Q: The target is a DUF5655 domain-containing protein from Planctomycetota, possibly just one domain of it.

Target sequence: MSDFEERLKQAAARGANRASQSMSEADRKKAEQEVLKGLHSKYRLVLSERIEQVMRKVIDLFPGFRFQTVFGESGWGAACMRDDLVLRKGQRENRYSRFEMAVRPLNEFYVLDLQAKGTIANRELLTRSFYQPLGEVDLDKFKELVEQWSLAYAELYTANR

Starting minibinder: MSIVLKILKKLLRRMKKQFSPEQIERAIKYLEHAEKEGFSDKDLIDFFILILDRLEEKKREEQ

Structure prediction before any mutation:
């Protein structure tokens, strides 16, 4: 067998090995993504429960707010809102206030993403977001933010209503 | 609505001895919105199991 024929066989073997390794790596990545998908579902379930609990406490502090479960394109969570009819120089004016917190749907970046928006008397005065990679989530940190952002809205609402 | 979701909802509604009506209604809502997000039948089943595990975990925490 010529030296060139042996080198040709070795090159073919290396190519086959590379193809096999590439297929194995794709399978591992897909399996990891399935694990991260499960983590997201679990974390979202826990956080949406906490968001609802905290949102109901906000409503208890401010009579006149209505509770709403949030399930949509913005994510899963809860909101509270109110509409007030105010007379100003003989004119009727509607003043809208809403506080919403939601966990975003799973995205291509595989993060847990918590968002909040606060409107007070027609003014958007609070916007918050925080995210962590799903493999690095500190769930207690997210629960703390749910509380902190709710306190921030309560303070802003009292000051700006 | 997928056939799998219909079956899972029916199963949840039969668990009145294990879970409160409030817990069952909430679980149903989670599954319905998961389907709207494009969960496959497999993903719906996996999520159903997660929901049940969470409900059982909460019962142990209350004891």
């Amino acid at each position: 067998m010529s030296d060139f024929e042996e080198r040709l066989k070795q090159a073919a073997a290396r190519g086959a090995n590379r193809a096999s390794q590439s297929m194995s790596e794709a399978d591992r990545k897909k399996a990891e993504q399935e694990v991260l998908k499960g983590l997201h579902s679990k974390y979202r379930l826990v956080l949406s429960e906490r968001i609802e609990q905290v949102m109901r406490k906000v409503i208890d502090l401010f009579p006149g707010f209505r509770f709403q479960t949030v399930f949509g394109e913005s994510g899963w969570g809860a909101a509270c809102m109110r509409d007030d009819l105010v007379l100003r120089k003989g004119q009727r004016e509607n003043r809208y206030s809403r506080f919403e917190m939601a966990v975003r749907p799973l995205n291509e970046f595989y993060v847990l993403d918590l968002q909040a928006k606060g409107t007070i008397a027609n003014r958007e005065l609070l916007t918050r977001s925080f995210y962590q990679p799903l493999g690095e989530v500190d769930l207690d940190k997210f629960k703390e933010l749910v509380e902190q952002w709710s306190l921030a809205y309560a303070e802003l609402y009292t000051a700006n209503r | 609505m997928s056939i799998v979701l219909k079956i899972l909802k029916k199963l949840l509604r039969r668990m009145k001895k294990q879970f409160s009506p409030e817990q069952i209604e909430r679980a149903i809502k989670y599954l319905e919105h998961a389907e709207k997000e494009g969960f496959s039948d497999k993903d719906l089943i996996d999520f159903f199991i997660l929901i049940l595990d969470r409900l059982e975990e909460k019962k142990r925490e209350e004891q």

A: Every structure and effect described here is predicted, and none rests on binding measurements.

Q: What happens when the first trial changes the binder's phenylalanine 47 to alanine, in helix 3?

A: The mutation is predicted to be very harmful. Phe47 rests against the target's Ser41 and Trp76, and with alanine no reliable complex emerges. A methyl group probably leaves too much of that space empty.

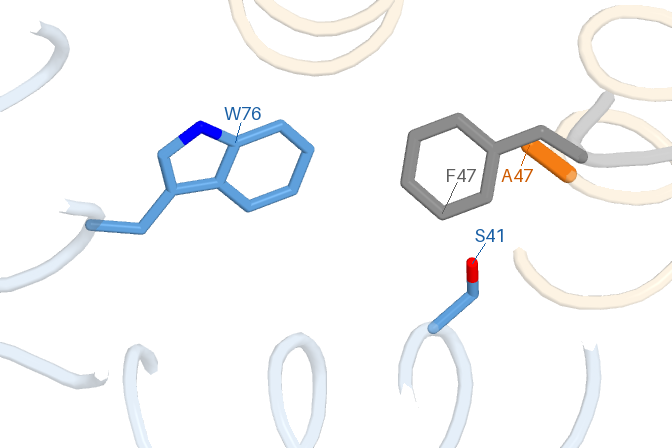
Phenylalanine 47 to alanine beside the target's Ser41 and Trp76, with the old side chain gray, the new one orange and target residues blue. Throughout, dashed lines are the polar contacts of just the one model drawn; some don't hold up in repeat predictions, and the text doesn't count them.

Q: And arginine 54 to lysine, in the same helix?

A: This is a far poorer predicted binder. Arg54 lies against the target's Leu45 and Val46 and forms a salt bridge with its Glu49. Lysine leaves the binding mode uncertain, so positive charge alone seems insufficient.

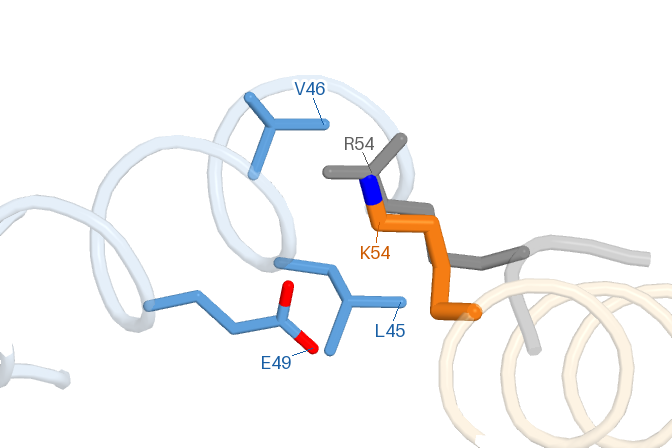
Arginine 54 to lysine, with the target's Leu45, Val46 and Glu49.

Q: What about glutamate 37 to tryptophan, lysine 42 to arginine and arginine 54 to valine together?

A: The set is predicted to be very harmful. In helix 2, the binder's Glu37 pairs with the target's Arg44 and both hydrogen-bonds to and leans on its Trp76. The binder's Lys42 only grazes the target's Glu34. No dependable pose remains, perhaps because positions 37 and 54 both give up salt bridges, but no single mutation can be blamed.

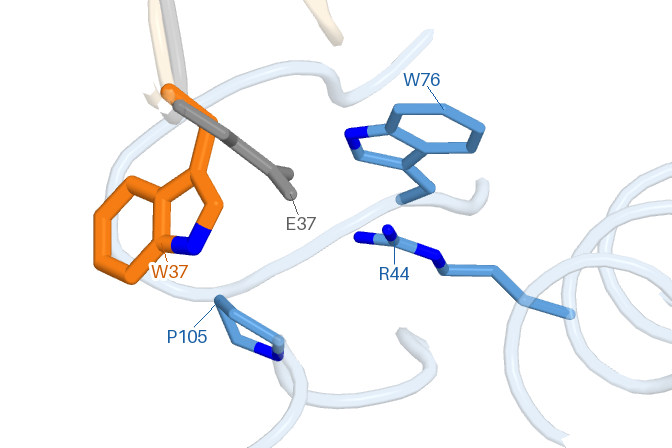
Glutamate 37 to tryptophan, overlaid on the earlier pose, with the target's Arg44, Trp76 and Pro105.

Q: How does tyrosine 30 to phenylalanine fare, in helix 2?

A: It gives a much poorer predicted binder. Tyr30 nestles against the target's Leu45, Phe71 and Trp76 and hydrogen-bonds to its Ser48. Phenylalanine lacks the hydroxyl for that bond, though this may not fully explain why the variant finds no convincing placement.

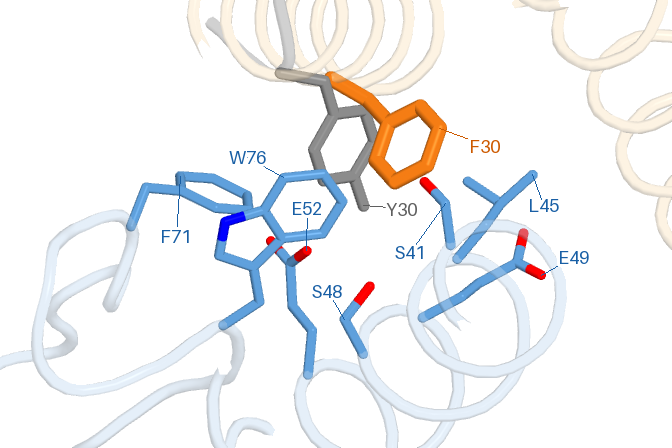
Tyrosine 30 to phenylalanine, with the target's Leu45, Ser48, Phe71 and Trp76.

Q: Next come alanine 34 to methionine, glutamate 37 to alanine and phenylalanine 47 to leucine.

A: Together they are predicted to be very harmful. All three original residues touch the target's Trp76, and the variant has no trustworthy pose. Reshaping so much around one ring may spoil the fit, but the effects cannot be separated.

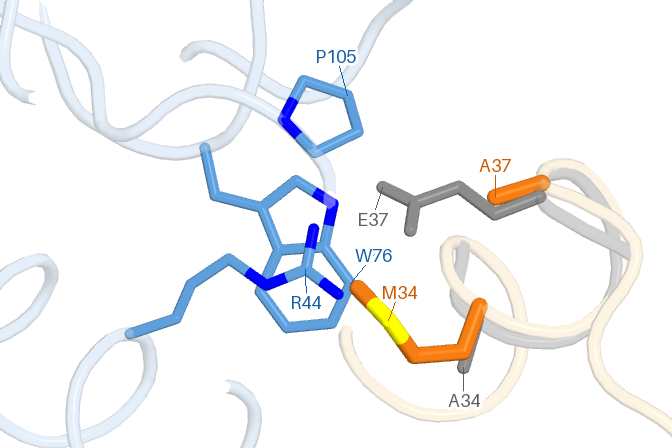
Glutamate 37 to alanine and alanine 34 to methionine, overlaid on the earlier pose, with the target's Arg44, Trp76 and Pro105.

Q: What does leucine 50 to isoleucine do, in helix 3?

A: It makes a better predicted binder and becomes the incumbent. Leucine only brushes the target's Gly38, Ser41, Lys42 and Leu45, whereas isoleucine settles against Gly38 and Lys42. Branching nearer the backbone may suit the shallow surface at that glycine. The gain comes despite the binder's Asp46 now lying near the target's similarly charged Glu34.

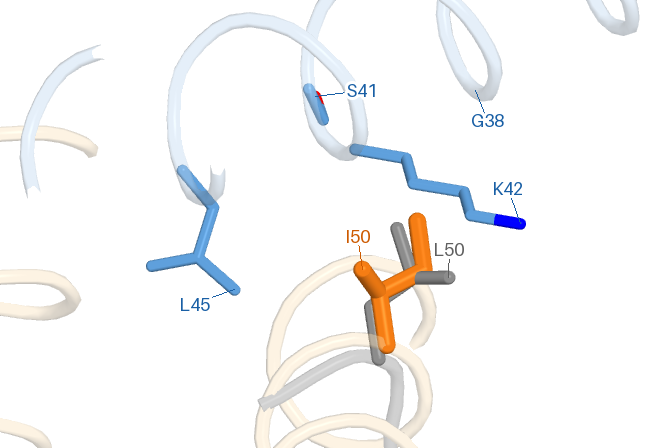
Leucine 50 to isoleucine, with the target's Gly38, Ser41, Lys42 and Leu45.

Q: And aspartate 43 to tyrosine, earlier in that helix?

A: That is predicted to be very harmful. Asp43 forms a salt bridge with the target's Lys37, although it also sits near the target's negative Glu34. With tyrosine the docking becomes unreliable, suggesting that the lost bridge or added bulk outweighs any relief from repulsion.

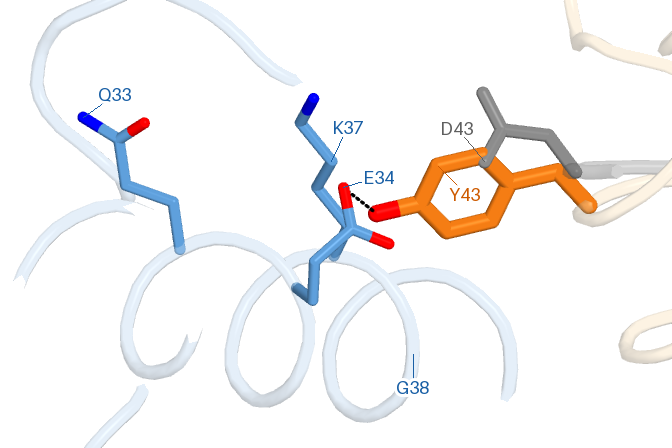
Aspartate 43 to tyrosine, with the target's Glu34 and Lys37.

Q: How about phenylalanine 47 to isoleucine?

A: The result is a far poorer predicted binder. The packing against the target's Ser41 and Trp76 gives way to an uncertain pose. Since alanine does likewise, the site probably needs a broad, flat ring more than just a hydrophobic group.

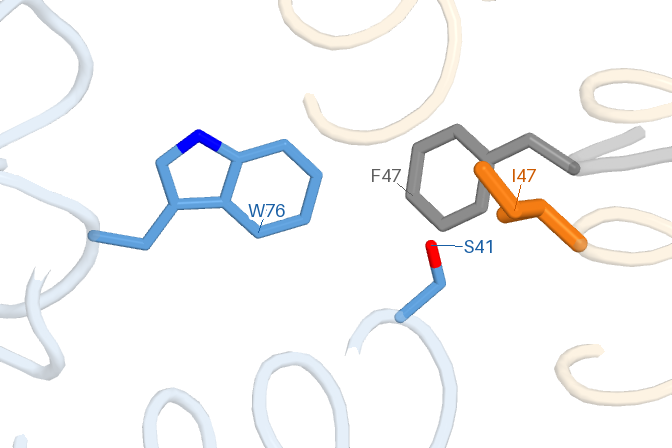
Phenylalanine 47 to isoleucine, with the target's Ser41 and Trp76.

Q: What follows from tyrosine 30 to glutamate, lysine 42 to glutamine and isoleucine 51 to tryptophan?

A: This combination is predicted to be very harmful. In the incumbent, Tyr30 covers a largely nonpolar patch, the binder's Lys42 pairs with the target's Glu34, and Ile51 skims the target's Leu45. The variant docks with no certainty. A buried charge, a lost bridge or crowding could each contribute.

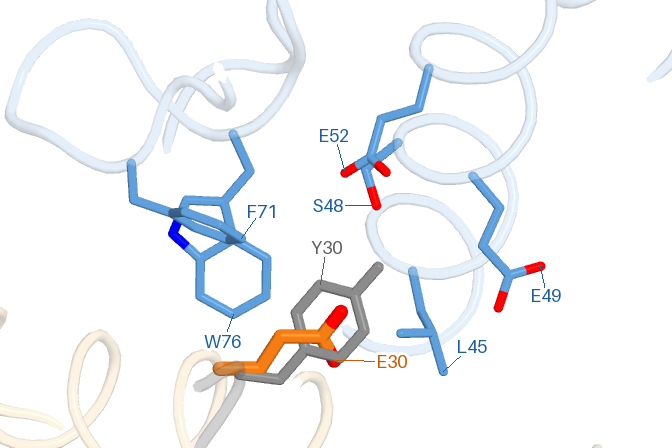
Tyrosine 30 to glutamate, overlaid on the earlier pose, with the target's Leu45, Ser48, Phe71 and Trp76.

Q: And glutamate 37 to lysine?

A: A much poorer predicted binder results. The incumbent's Glu37 engages the target's Arg44, Trp76 and Pro105, while lysine yields no credible arrangement. It would put a positive charge beside Arg44, plausibly turning attraction into repulsion.

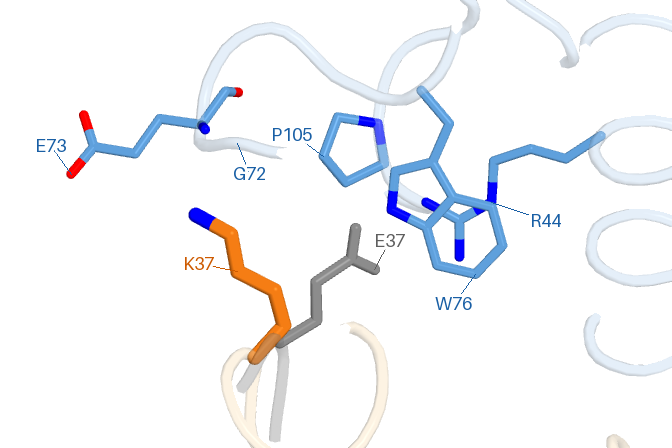
Glutamate 37 to lysine, overlaid on the earlier pose, with the target's Arg44, Trp76 and Pro105.

Q: What about isoleucine 51 to phenylalanine, in helix 3?

A: It is predicted to be harmful. Isoleucine hardly reaches the target's Leu45, and phenylalanine makes fuller contact with it, so the contacts do not explain the decline.

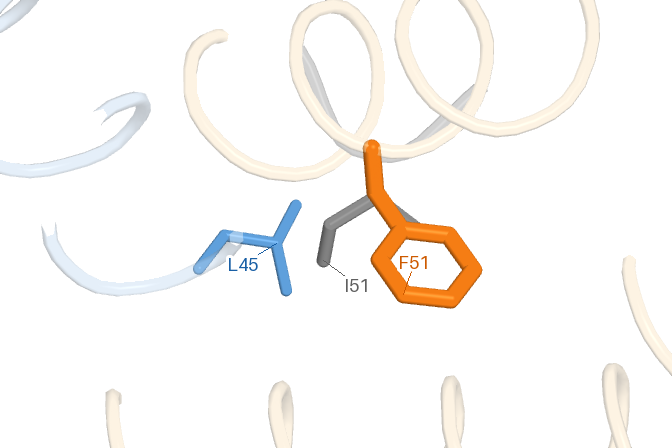
Isoleucine 51 to phenylalanine, with the target's Leu45.

Q: How does glutamate 37 to isoleucine turn out?

A: It is predicted to be very harmful, and no firm pose is found. Isoleucine can supply neither the salt bridge to the target's Arg44 nor the hydrogen bond to its Trp76. Every replacement so far removes the carboxylate, which suggests that this group matters.

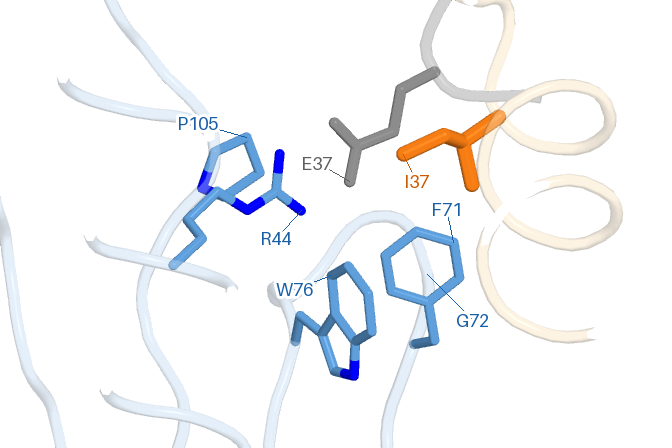
Glutamate 37 to isoleucine, with the target's Arg44, Trp76 and Pro105.

Q: And arginine 26 to lysine, in helix 2?

A: This is a better predicted binder, and it takes over as the incumbent, keeping Ile50. Both side chains form a salt bridge with the target's Glu52, so the contacts leave the gain unexplained.

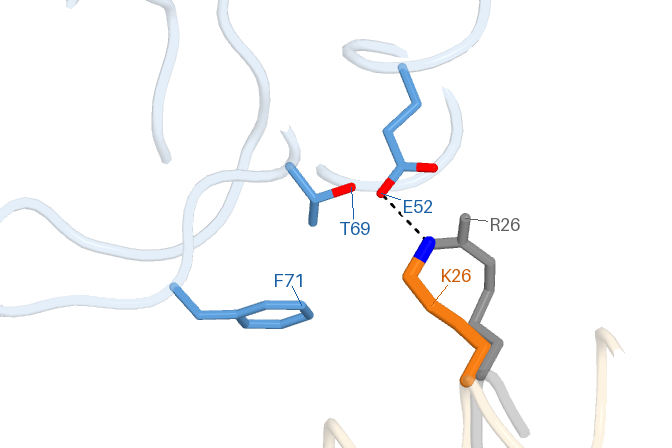
Arginine 26 to lysine, with the target's Glu52, Thr69 and Phe71.

Q: What happens with leucine 11 to lysine, in helix 1?

A: The mutation is predicted to be very harmful. Leu11 has no lasting contact with the target, yet lysine leaves the complex poorly defined. One possibility is that the charge disturbs the binder's own hydrophobic core.

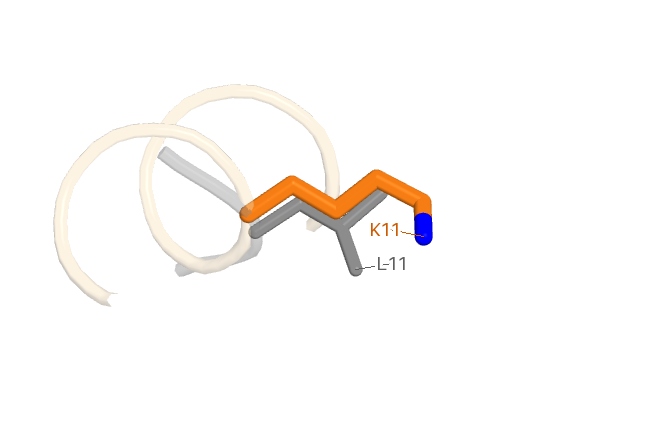
Leucine 11 to lysine, overlaid on the earlier pose, with no target residue near enough to draw.

Q: What about methionine 15 to glutamine, lysine 29 to leucine and arginine 54 to histidine?

A: The trio is predicted to be helpful, and all three enter the incumbent. Position 15, in a loop, has no stable target contact either way. In helix 2, Leu29 lies against the target's Phe71, which lysine scarcely touched. His54 keeps the packing on the target's Leu45 and Glu49, loses Val46, and trades the Glu49 salt bridge for a hydrogen bond. Covering Phe71 with a nonpolar group may help, but no mutation is tested alone.

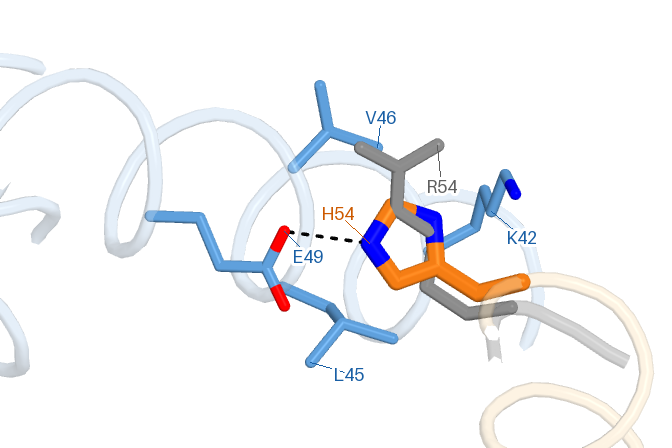
Arginine 54 to histidine, with the target's Leu45, Val46 and Glu49.

Q: And tyrosine 30 to arginine?

A: It makes a far poorer predicted binder. Arginine preserves the contacts with the target's Leu45, Phe71 and Trp76, and even the hydrogen bond to Ser48, but the binder's Glu37 stops packing against Trp76. That shift, or the cost of burying a charge, may be responsible.

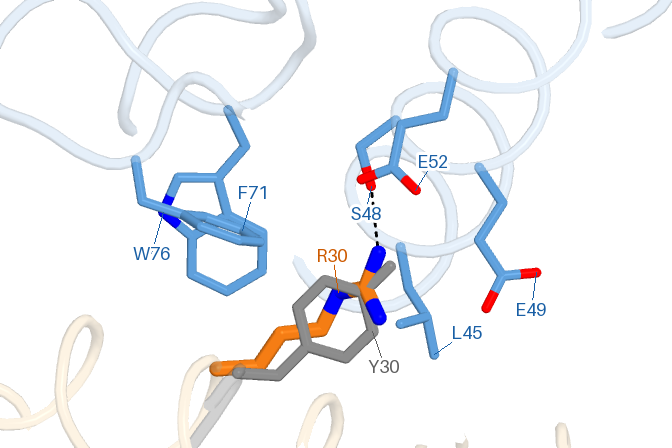
Tyrosine 30 to arginine, with the target's Leu45, Ser48, Phe71 and Trp76.

Q: What comes of tyrosine 30 to leucine, aspartate 41 to serine and aspartate 46 to asparagine?

A: The set is predicted to be harmless but no real gain, so the incumbent stays. Leu30 holds on to the target's Phe71 and Trp76 but loses Leu45 and the Ser48 hydrogen bond, which is thus dispensable here. The binder's position 41 makes no persistent contact, and Asn46 removes a like-charge pairing with the target's Glu34. The binder's Asp43 gains packing on the target's Lys37, while His54 loses its packing on Glu49. Gains and losses may cancel.

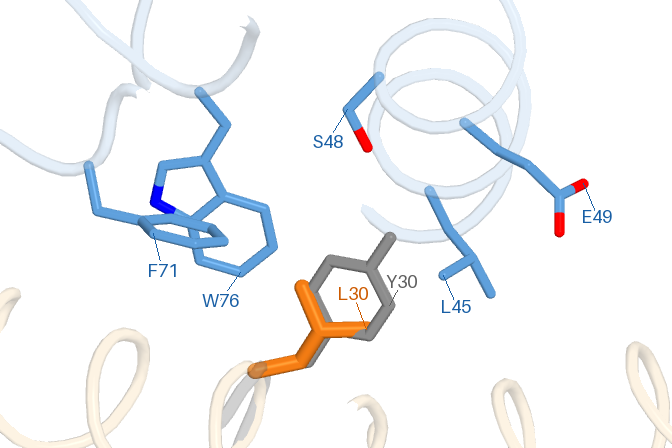
Tyrosine 30 to leucine, with the target's Leu45, Ser48, Phe71 and Trp76.

Q: Which design is best overall?

A: The incumbent carrying Gln15, Lys26, Leu29, Ile50 and His54 is a far better predicted binder than the start, with a confidently modelled interface.

Final sequence: MSIVLKILKKLLRRQKKQFSPEQIEKAILYLEHAEKEGFSDKDLIDFFIIILDHLEEKKREEQ

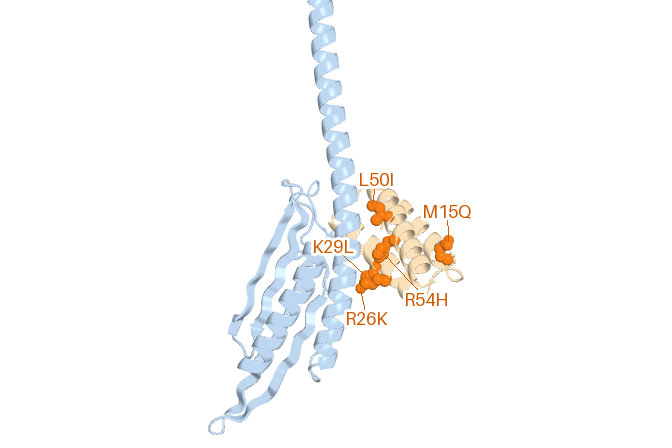
The final complex, with the target pale blue, the binder pale orange and side chains that differ from the start as orange spheres.

Q: What does this target want from a binder?

A: The predictions favor close coverage of the target's Leu45, Phe71 and Trp76 by binder helices 2 and 3. That means the aromatic Phe47 and His33, with Tyr30 the best-supported choice at its position, though leucine is tolerated alongside other mutations. Ile50 suits the surface at the target's Gly38 and Lys42. Leu29 and His54 are favored as part of a group.

Around this patch, they favor complementary charges: the binder's Glu37 for the target's Arg44, Asp43 for Lys37, and Lys26 for Glu52. The binder's Glu57 and Lys58 also pair with the target's Lys42 and Glu49, though neither is varied.

They disfavor smaller side chains at binder position 47, losing the carboxylate at 37 or 43, charge or phenylalanine at 30, phenylalanine at 51, and lysine at 11 or 54. Even a conservative swap needs checking, since arginine to lysine is predicted to be helpful at 26 and very harmful at 54.